Nanobody variants against a MIP18 family-like domain-containing protein

The starting design is a nanobody set against a MIP18 family-like domain-containing protein from Bacteria candidate phyla.

Starting nanobody: EVQLVESGGGLVQPGGSLTLSCAASGFTFSIYIMAWYRQAPGKKRELVAGINSKGRTYYADSVKGRFTISRDNAKNSVYLQMNSLRAEDTAVYYCAALTLDGDYGQYTMYWGQGTLVTVSS

Target: MNELQHKIEQALQTVYDPDFPVVDIYTLGLIYDITIEEQKIKVTMSFTTPACPMADYLIASVEGAVRLVAPEYEIAVEVTFDPMWNPRMIRDQDLQRMFE

Computed backbone of the complex, before any changes:
């Protein structure tokens, strides 16, 4: 379980938002939750803005990245804005402080 | 119209130094985070260094101790001093400006055209 989640997190660090390419979406804090069940993986994510023009691209990119490391699983990507993304969600502390 | 214009790129030998400059216009420079990105052939564009409106700086691990970002709000300019250059620093370097709008969930981001830095014997 921990090893697969780690592989998923690493794969998600290859995904970037083309409209906000500060850092990969995982380090940016856009991945809110990863739930691994017996044959299903659910990724809960958000965007930096509710009006993200690249939403479909990002969802497909997340699904593709997860599928590469977990091809035997059903993959569901869920988008939420509760809570809305904010800079405090950035996982790199030095980078987070640039937005203070 | 917003413009970010980079200059100072060129060919330099390993161990050498270059200073990149970025002249900004068309926005309130003093409230923006200014940043340098770079993109090497076949690689993703990566953040190299940033400096916020209060002067706090950020550096990628690969350039810490060798690169220094600074800004001059009176001249609407941001600089990148690059020392101890290595072949892996070869890339197109982009100036970028970003800030939060008045509401959370919106960022404004502007890009320059890029300036090429080649580190080669």
């Amino acid at each position: 379980m921990n090893e697969l989640q780690h592989k998923i997190e690493q794969a998600l660090q290859t995904v970037y938002d083309p409209d906000f390419p500060v850092v990969d979406i995982y380090t940016l804090g856009l991945i809110y939750d990863i739930t691994i069940e017996e044959q299903k993986i659910k990724v809960t994510m958000s965007f930096t803005t509710p009006a993200c023009p690249m939403a479909d691209y990002l969802i497909a990119s997340v699904e593709g990245a997860v599928r590469l490391v977990a091809p035997e699983y059903e993959i569901a990507v869920e988008v939420t804005f509760d809570p809305m993304w904010n800079p405090r969600m950035i996982r790199d502390q030095d980078l987070q402080r640039m937005f203070e | 119209e917003v413009q970010l214009v980079e200059s100072g790129g060129g060919l330099v030998q390993p161990g050498g130094s270059l200073t990149l400059s970025c002249a900004a216009s068309g926005f309130t420079f003093s409230i923006y985070i200014m940043a340098w990105y770079r993109q090497a052939p076949g690689k993703k564009r990566e953040l190299v260094a940033g400096i916020n409106s209060k002067g706090r700086t950020y550096y990628a691990d690969s350039v810490k101790g060798r690169f220094t970002i600074s800004r001059d709000n009176a001249k609407n300019s941001v600089y990148l001093q690059m020392n101890s250059l290595r072949a892996e620093d070869t890339a197109v370097y982009y100036c970028a400006a970003l800030t939060l709008d008045g509401d959370y969930g919106q960022y404004t981001m502007y890009w320059g055209q890029g300036t090429l830095v080649t580190v080669s014997s």

All structures and binding outcomes here are computational estimates, and none has been measured. Numbering is sequential along each chain, with no antibody scheme.

On one side, the binder's Ile33 (CDR1), Asn52 and Tyr58 (CDR2) and Leu98 (CDR3) gather around a target helix carrying Met98 and Phe99. On the other, its Met109 (CDR3) and Trp111 (framework) rest on Pro21 in a target loop. Binder Tyr107 (CDR3) bridges the two regions, while framework Lys44 hydrogen bonds to the backbone of target Thr14. Each trial is compared with the baseline, meaning the best design so far.

Trial 1. K54Y replaces a CDR2 lysine that only grazes target Glu100. The variant is a far poorer predicted binder and cannot be placed reliably. Losing a positive charge near an acidic residue may matter, but so faint a contact hardly explains the drop.

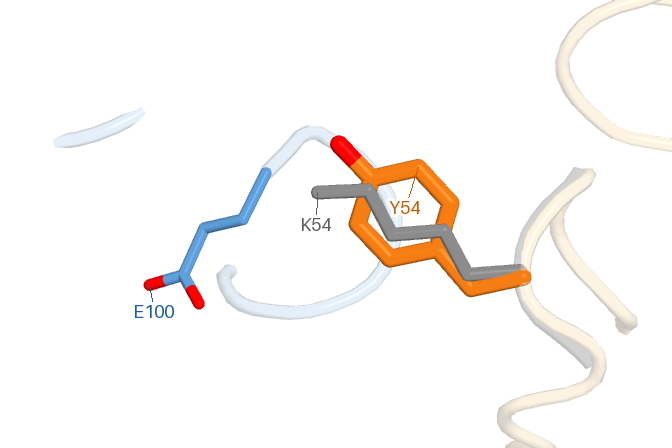
K54Y laid onto the earlier pose near target Glu100, with the old side chain gray, the new one orange and the target blue. In every panel, a dashed line is a polar contact in that particular model; the text goes by what most predictions agree on, which may be fewer bonds.

Trial 2. N52R puts arginine where the CDR2 asparagine lies against target Met98. This is predicted to be severely damaging, and no dependable pose emerges. The position may have too little room for a long, charged side chain.

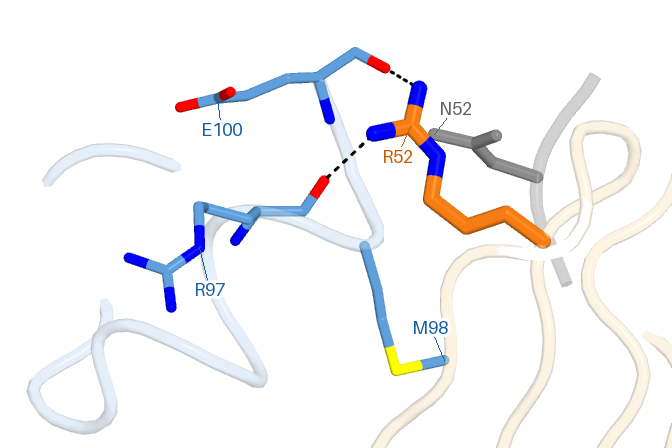
N52R beside target Arg97, Met98 and Glu100.

Trial 3. M109T shortens the CDR3 residue resting on target Pro21. The change is predicted to be tolerated, with no real gain, so the baseline stays. Threonine only brushes target Asp19 and Pro21. Binder Leu47 and Tyr107 pick up target Val22 and Thr48 respectively, while binder Leu98 leaves target Phe99, so gains and losses may cancel.

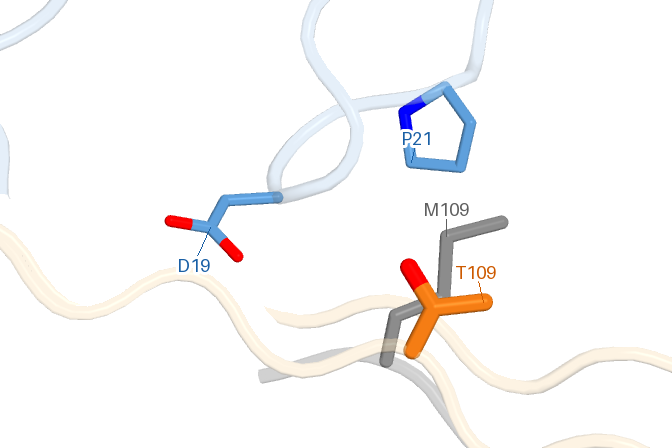
M109T near target Asp19 and Pro21, with the old binder laid onto the new pose.

Trial 4. N52R/Y104F changes the asparagine on target Met98 and a CDR3 tyrosine that skims target Met84. Predicted binding is far poorer, with no trustworthy pose. N52R did similar harm alone, so little can be learned about Y104F.

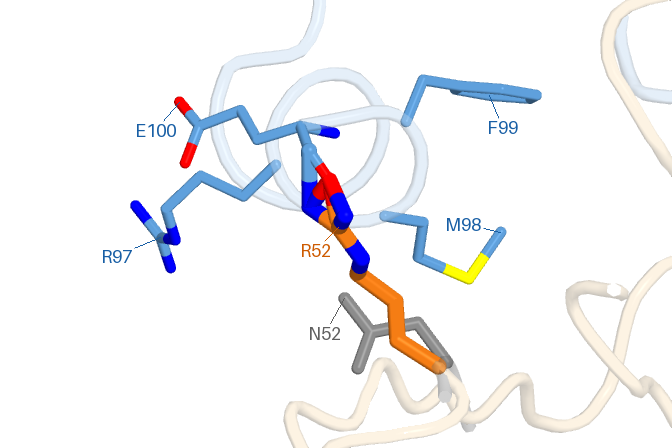
N52R with target Arg97, Met98, Phe99 and Glu100.

Trial 5. I33L/Y107F alters the isoleucine on target Met98 and Phe99, and the tyrosine on target Phe20, Trp85, Pro87 and Phe99. The pair is predicted to be neutral and is not carried forward. Leucine keeps both partners, and phenylalanine trades target Pro87 for Thr48. Hydrophobic character is preserved, and the tyrosine hydroxyl seems dispensable in this setting.

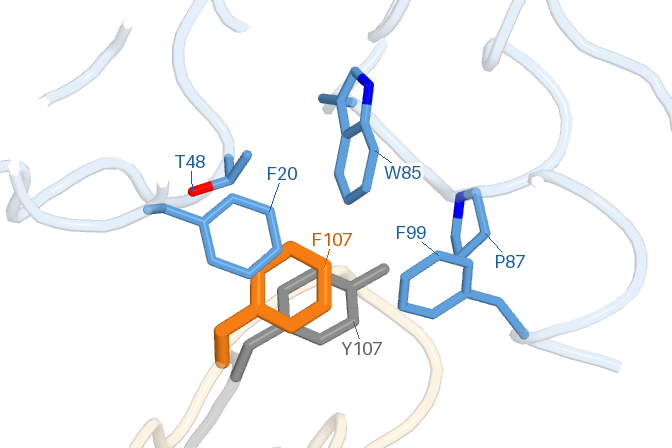
Y107F among target Phe20, Thr48, Trp85, Pro87 and Phe99.

Trial 6. N52Y/G105E enlarges both the asparagine on target Met98 and a CDR3 glycine just within reach of target Thr48. The result is a much poorer predicted binder whose placement is uncertain. A second bulky replacement at binder position 52 fits the idea of limited room, although losing the flexible glycine could also be responsible.

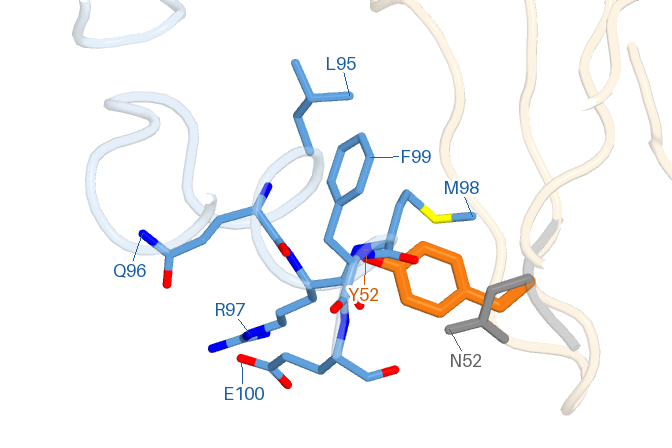
N52Y laid onto the earlier pose, beside target residues Leu95 through Glu100.

Trial 7. Y58D removes the CDR2 ring that covers target Asp94, Leu95 and Met98. It is predicted to be damaging, and the model settles on no clear pose. Aspartate offers much less packing surface and would probably bring a negative charge close to target Asp94.

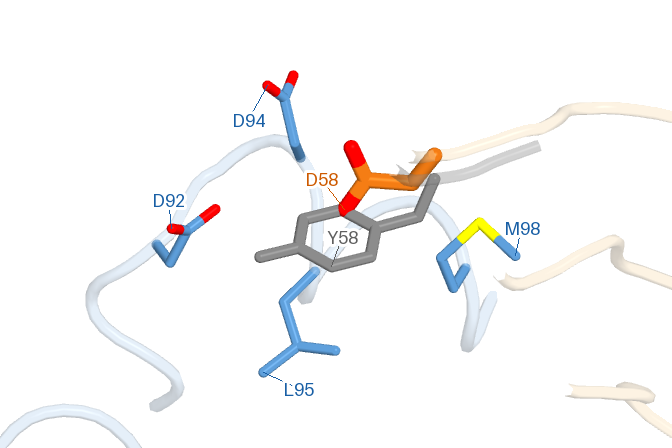
Y58D facing target Asp92, Asp94, Leu95 and Met98.

Trial 8. Y58H offers histidine to the same patch of target Asp94, Leu95 and Met98. The predicted damage is large, again without a reliable pose. Charge repulsion therefore cannot be the whole story at this position, where a smaller, more polar ring may cover the helix poorly.

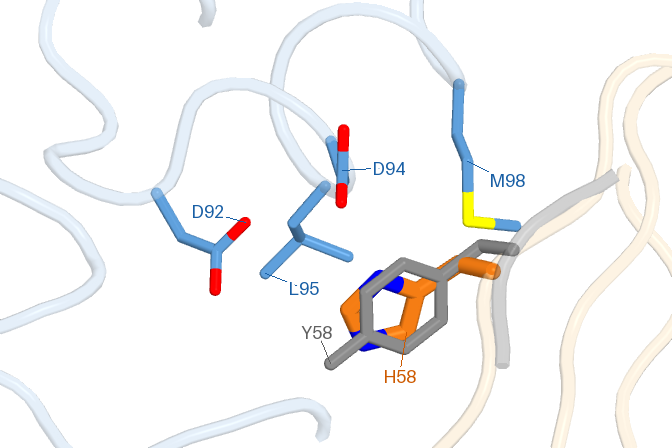
Y58H facing target Asp92, Asp94, Leu95 and Met98.

Trial 9. I33T/Y58W changes two residues that share target Met98, making the first more polar and the second larger. This is a far poorer predicted binder, and its contacts cannot be read with confidence. Threonine may give up hydrophobic packing, or tryptophan may fit badly, but the trial cannot separate them.

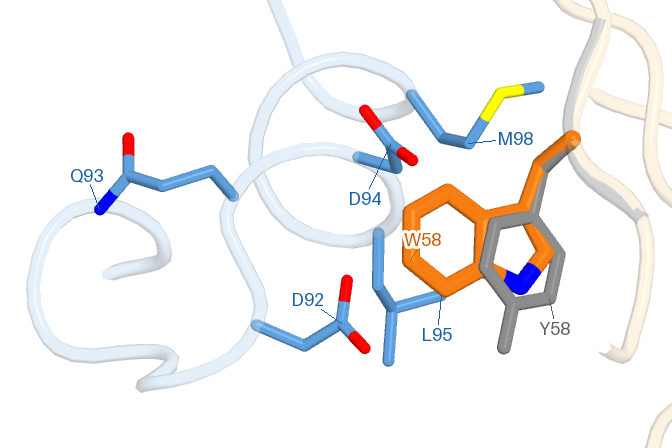
Y58W laid onto the earlier pose, near target Asp92, Gln93, Asp94, Leu95 and Met98.

Trial 10. I33T/T57L replaces the isoleucine on target Met98 and Phe99, along with a CDR2 threonine at the fringe of that methionine. The combination is predicted to be damaging and yields no convincing pose. Both variants containing I33T lose ground, which suggests a preference for a hydrophobic side chain there, though it is never changed alone.

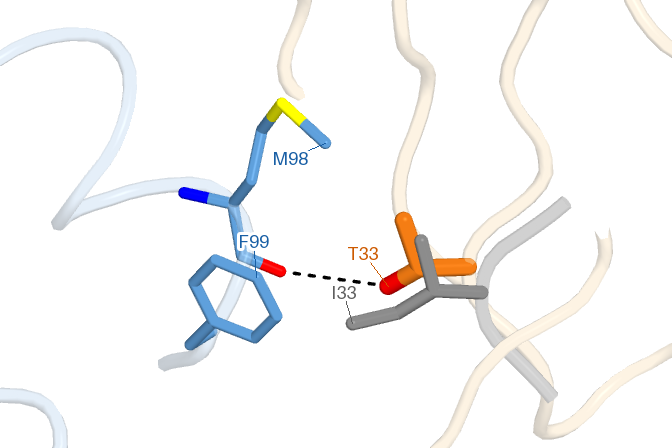
I33T next to target Met98 and Phe99.

Trial 11. L98W/M109F places aromatic rings at two CDR3 positions, where leucine touches target Phe99 and methionine touches target Pro21. The pair is predicted to be strongly advantageous and becomes the baseline. Binder Trp98 spans target Phe20, Val22 and Phe99, while binder Phe109 covers target Pro21 and Val22. The broad rings plausibly fill out the hydrophobic surface between loop and helix. Elsewhere, binder Tyr37 and Asn52 gain hydrogen bonds to the backbones of target Val22 and Met98 respectively, and binder Arg56 forms a salt bridge with target Glu100. Binder Tyr107 loses target Phe99.

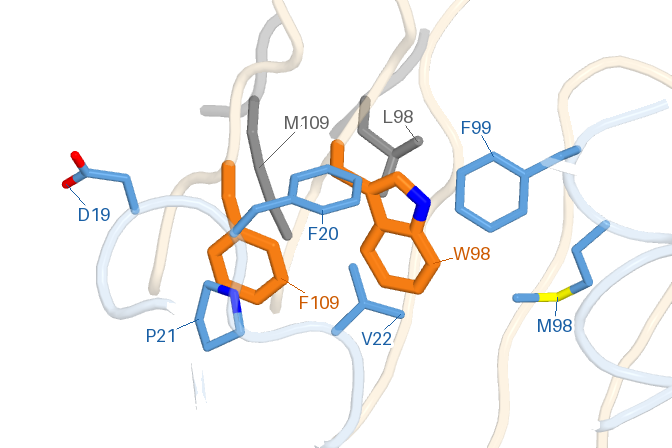
L98W/M109F with target Asp19, Phe20, Pro21, Val22, Met98 and Phe99.

Trial 12. Y107F/F109Y takes a hydroxyl from the ring now on target Phe20, Thr48 and Trp85, and adds one to the ring on target Pro21 and Val22. A poorer predicted binder results. Binder Phe107 exchanges target Thr48 for Phe99. Binder Tyr109 hydrogen bonds to the backbone of target Pro18 and meets Asp19 but leaves Val22, and the binder's Arg56 salt bridge disappears. Since Y107F was tolerated in an earlier pair, suspicion falls on F109Y, whose new hydrogen bond may not repay the lost packing.

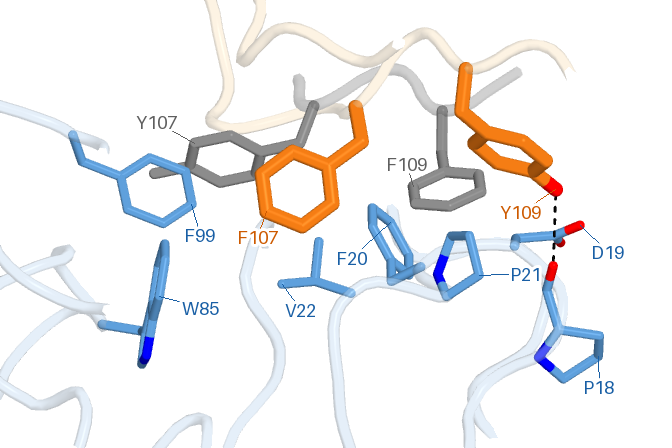
Y107F/F109Y with target Pro18 through Val22, Trp85 and Phe99.

Trial 13. K54R/W98L swaps the lysine that grazes target Glu100 and reverts the tryptophan spanning target Phe20, Val22 and Phe99. Together they are predicted to be damaging. Arginine finds no lasting partner, and leucine keeps only target Phe99. The binder's Tyr37 hydrogen bond and Arg56 salt bridge also go. The shorter reach of leucine is the likeliest cause, though K54R may contribute.

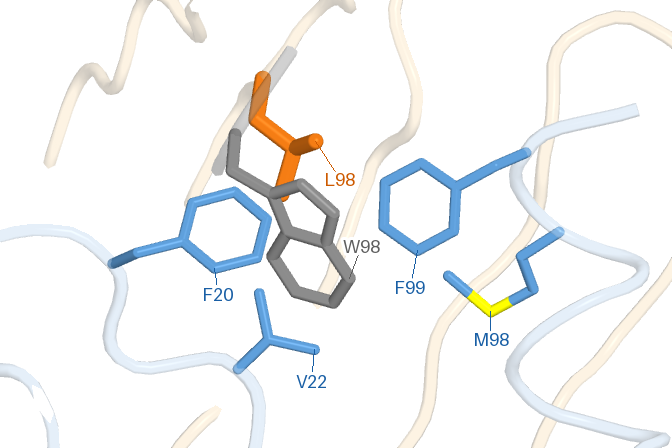
W98L with target Phe20, Val22, Met98 and Phe99.

Trial 14. L100Q/Q106G changes a CDR3 leucine lying on target Phe99 and a glutamine that brushes target Thr49. The variant is a better predicted binder and takes over as the baseline. Binder Gln100 has no steady contact, and Gly106 remains marginal. Binder Tyr107 regains target Phe99, while the Arg56 salt bridge is lost. These contacts do not clearly explain the gain, which might reflect how CDR3 settles.

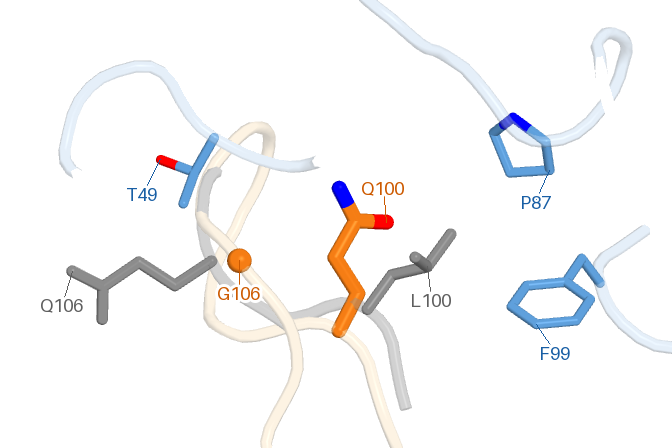
L100Q/Q106G near target Thr49, Pro87 and Phe99.

Trial 15. Y58L/W98V substitutes aliphatic side chains for the tyrosine on target Asp94, Leu95 and Met98 and the tryptophan on target Phe20, Val22, Met98 and Phe99. Predicted binding falls sharply. Leucine retains all three partners, but valine scarcely reaches target Phe20 and Phe99, and binder Tyr37 loses its hydrogen bond. That bond also vanished with W98L, so the missing tryptophan is a likely cause, although Y58L is not cleared.

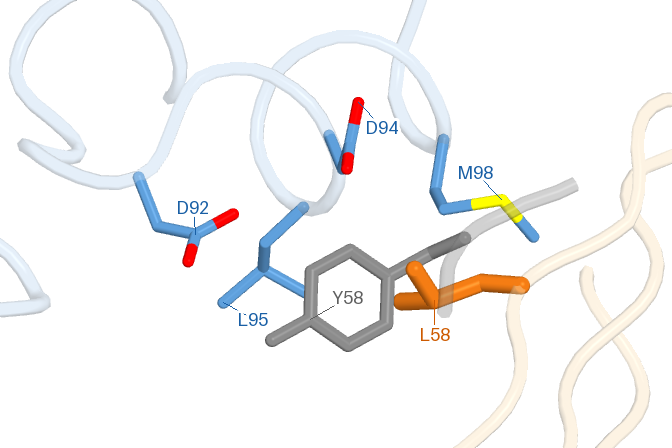
Y58L facing target Asp92, Asp94, Leu95 and Met98.

Trial 16. G106K puts lysine in place of the CDR3 glycine at the edge of target Thr49. This change is predicted to be advantageous and is kept. The lysine makes no persistent target contact. However, binder Gln100 now lies on target Phe99 and hydrogen bonds to the backbone of target Glu100, and binder Tyr107 adds target Pro87. The benefit may be indirect, through loop shape or general attraction to an acidic target.

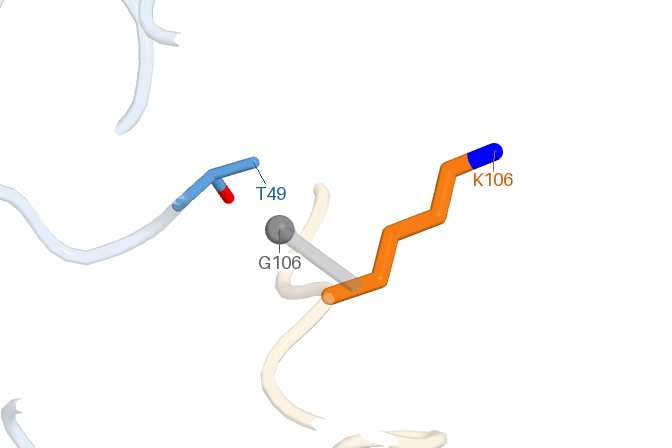
G106K near target Thr49.

The best design is the one from trial 16. It carries L98W/L100Q/Q106K/M109F and is a far better predicted binder than the start, with a confidently modelled interface.

Final nanobody: EVQLVESGGGLVQPGGSLTLSCAASGFTFSIYIMAWYRQAPGKKRELVAGINSKGRTYYADSVKGRFTISRDNAKNSVYLQMNSLRAEDTAVYYCAAWTQDGDYGKYTFYWGQGTLVTVSS

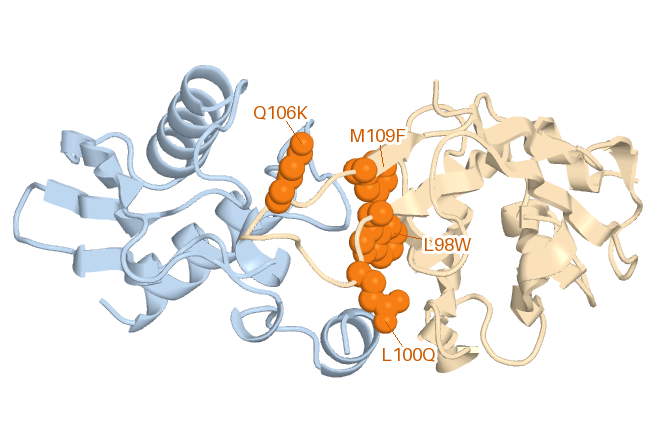
The whole final complex, with the target pale blue, the binder pale orange and the side chains that differ from the start as orange spheres.

For this target, the predictions favor broad hydrophobic coverage linking its Phe20, Pro21 and Val22 loop to its helical Met98 and Phe99. On the binder, that means tryptophan at 98 paired with phenylalanine at 109, supported by an aromatic ring at 107, by Trp111 and by the hydrogen bond from Tyr37 to the target backbone. Along the helix, they favor a binder with isoleucine or leucine at 33, tyrosine at 58 and a compact asparagine at 52, which ends up hydrogen bonded to the backbones of target Met98 and Glu100. At the edge of CDR3, Gln100 with Lys106 is the preferred combination, for less certain reasons.

The binder changes to avoid, by these predictions, are bulk at 52, tyrosine at 54, smaller polar residues at 58 and, on the evidence of paired changes, smaller side chains at 98, threonine at 33 and tyrosine at 109. A salt bridge to target Glu100 appears optional, since the best design does without it.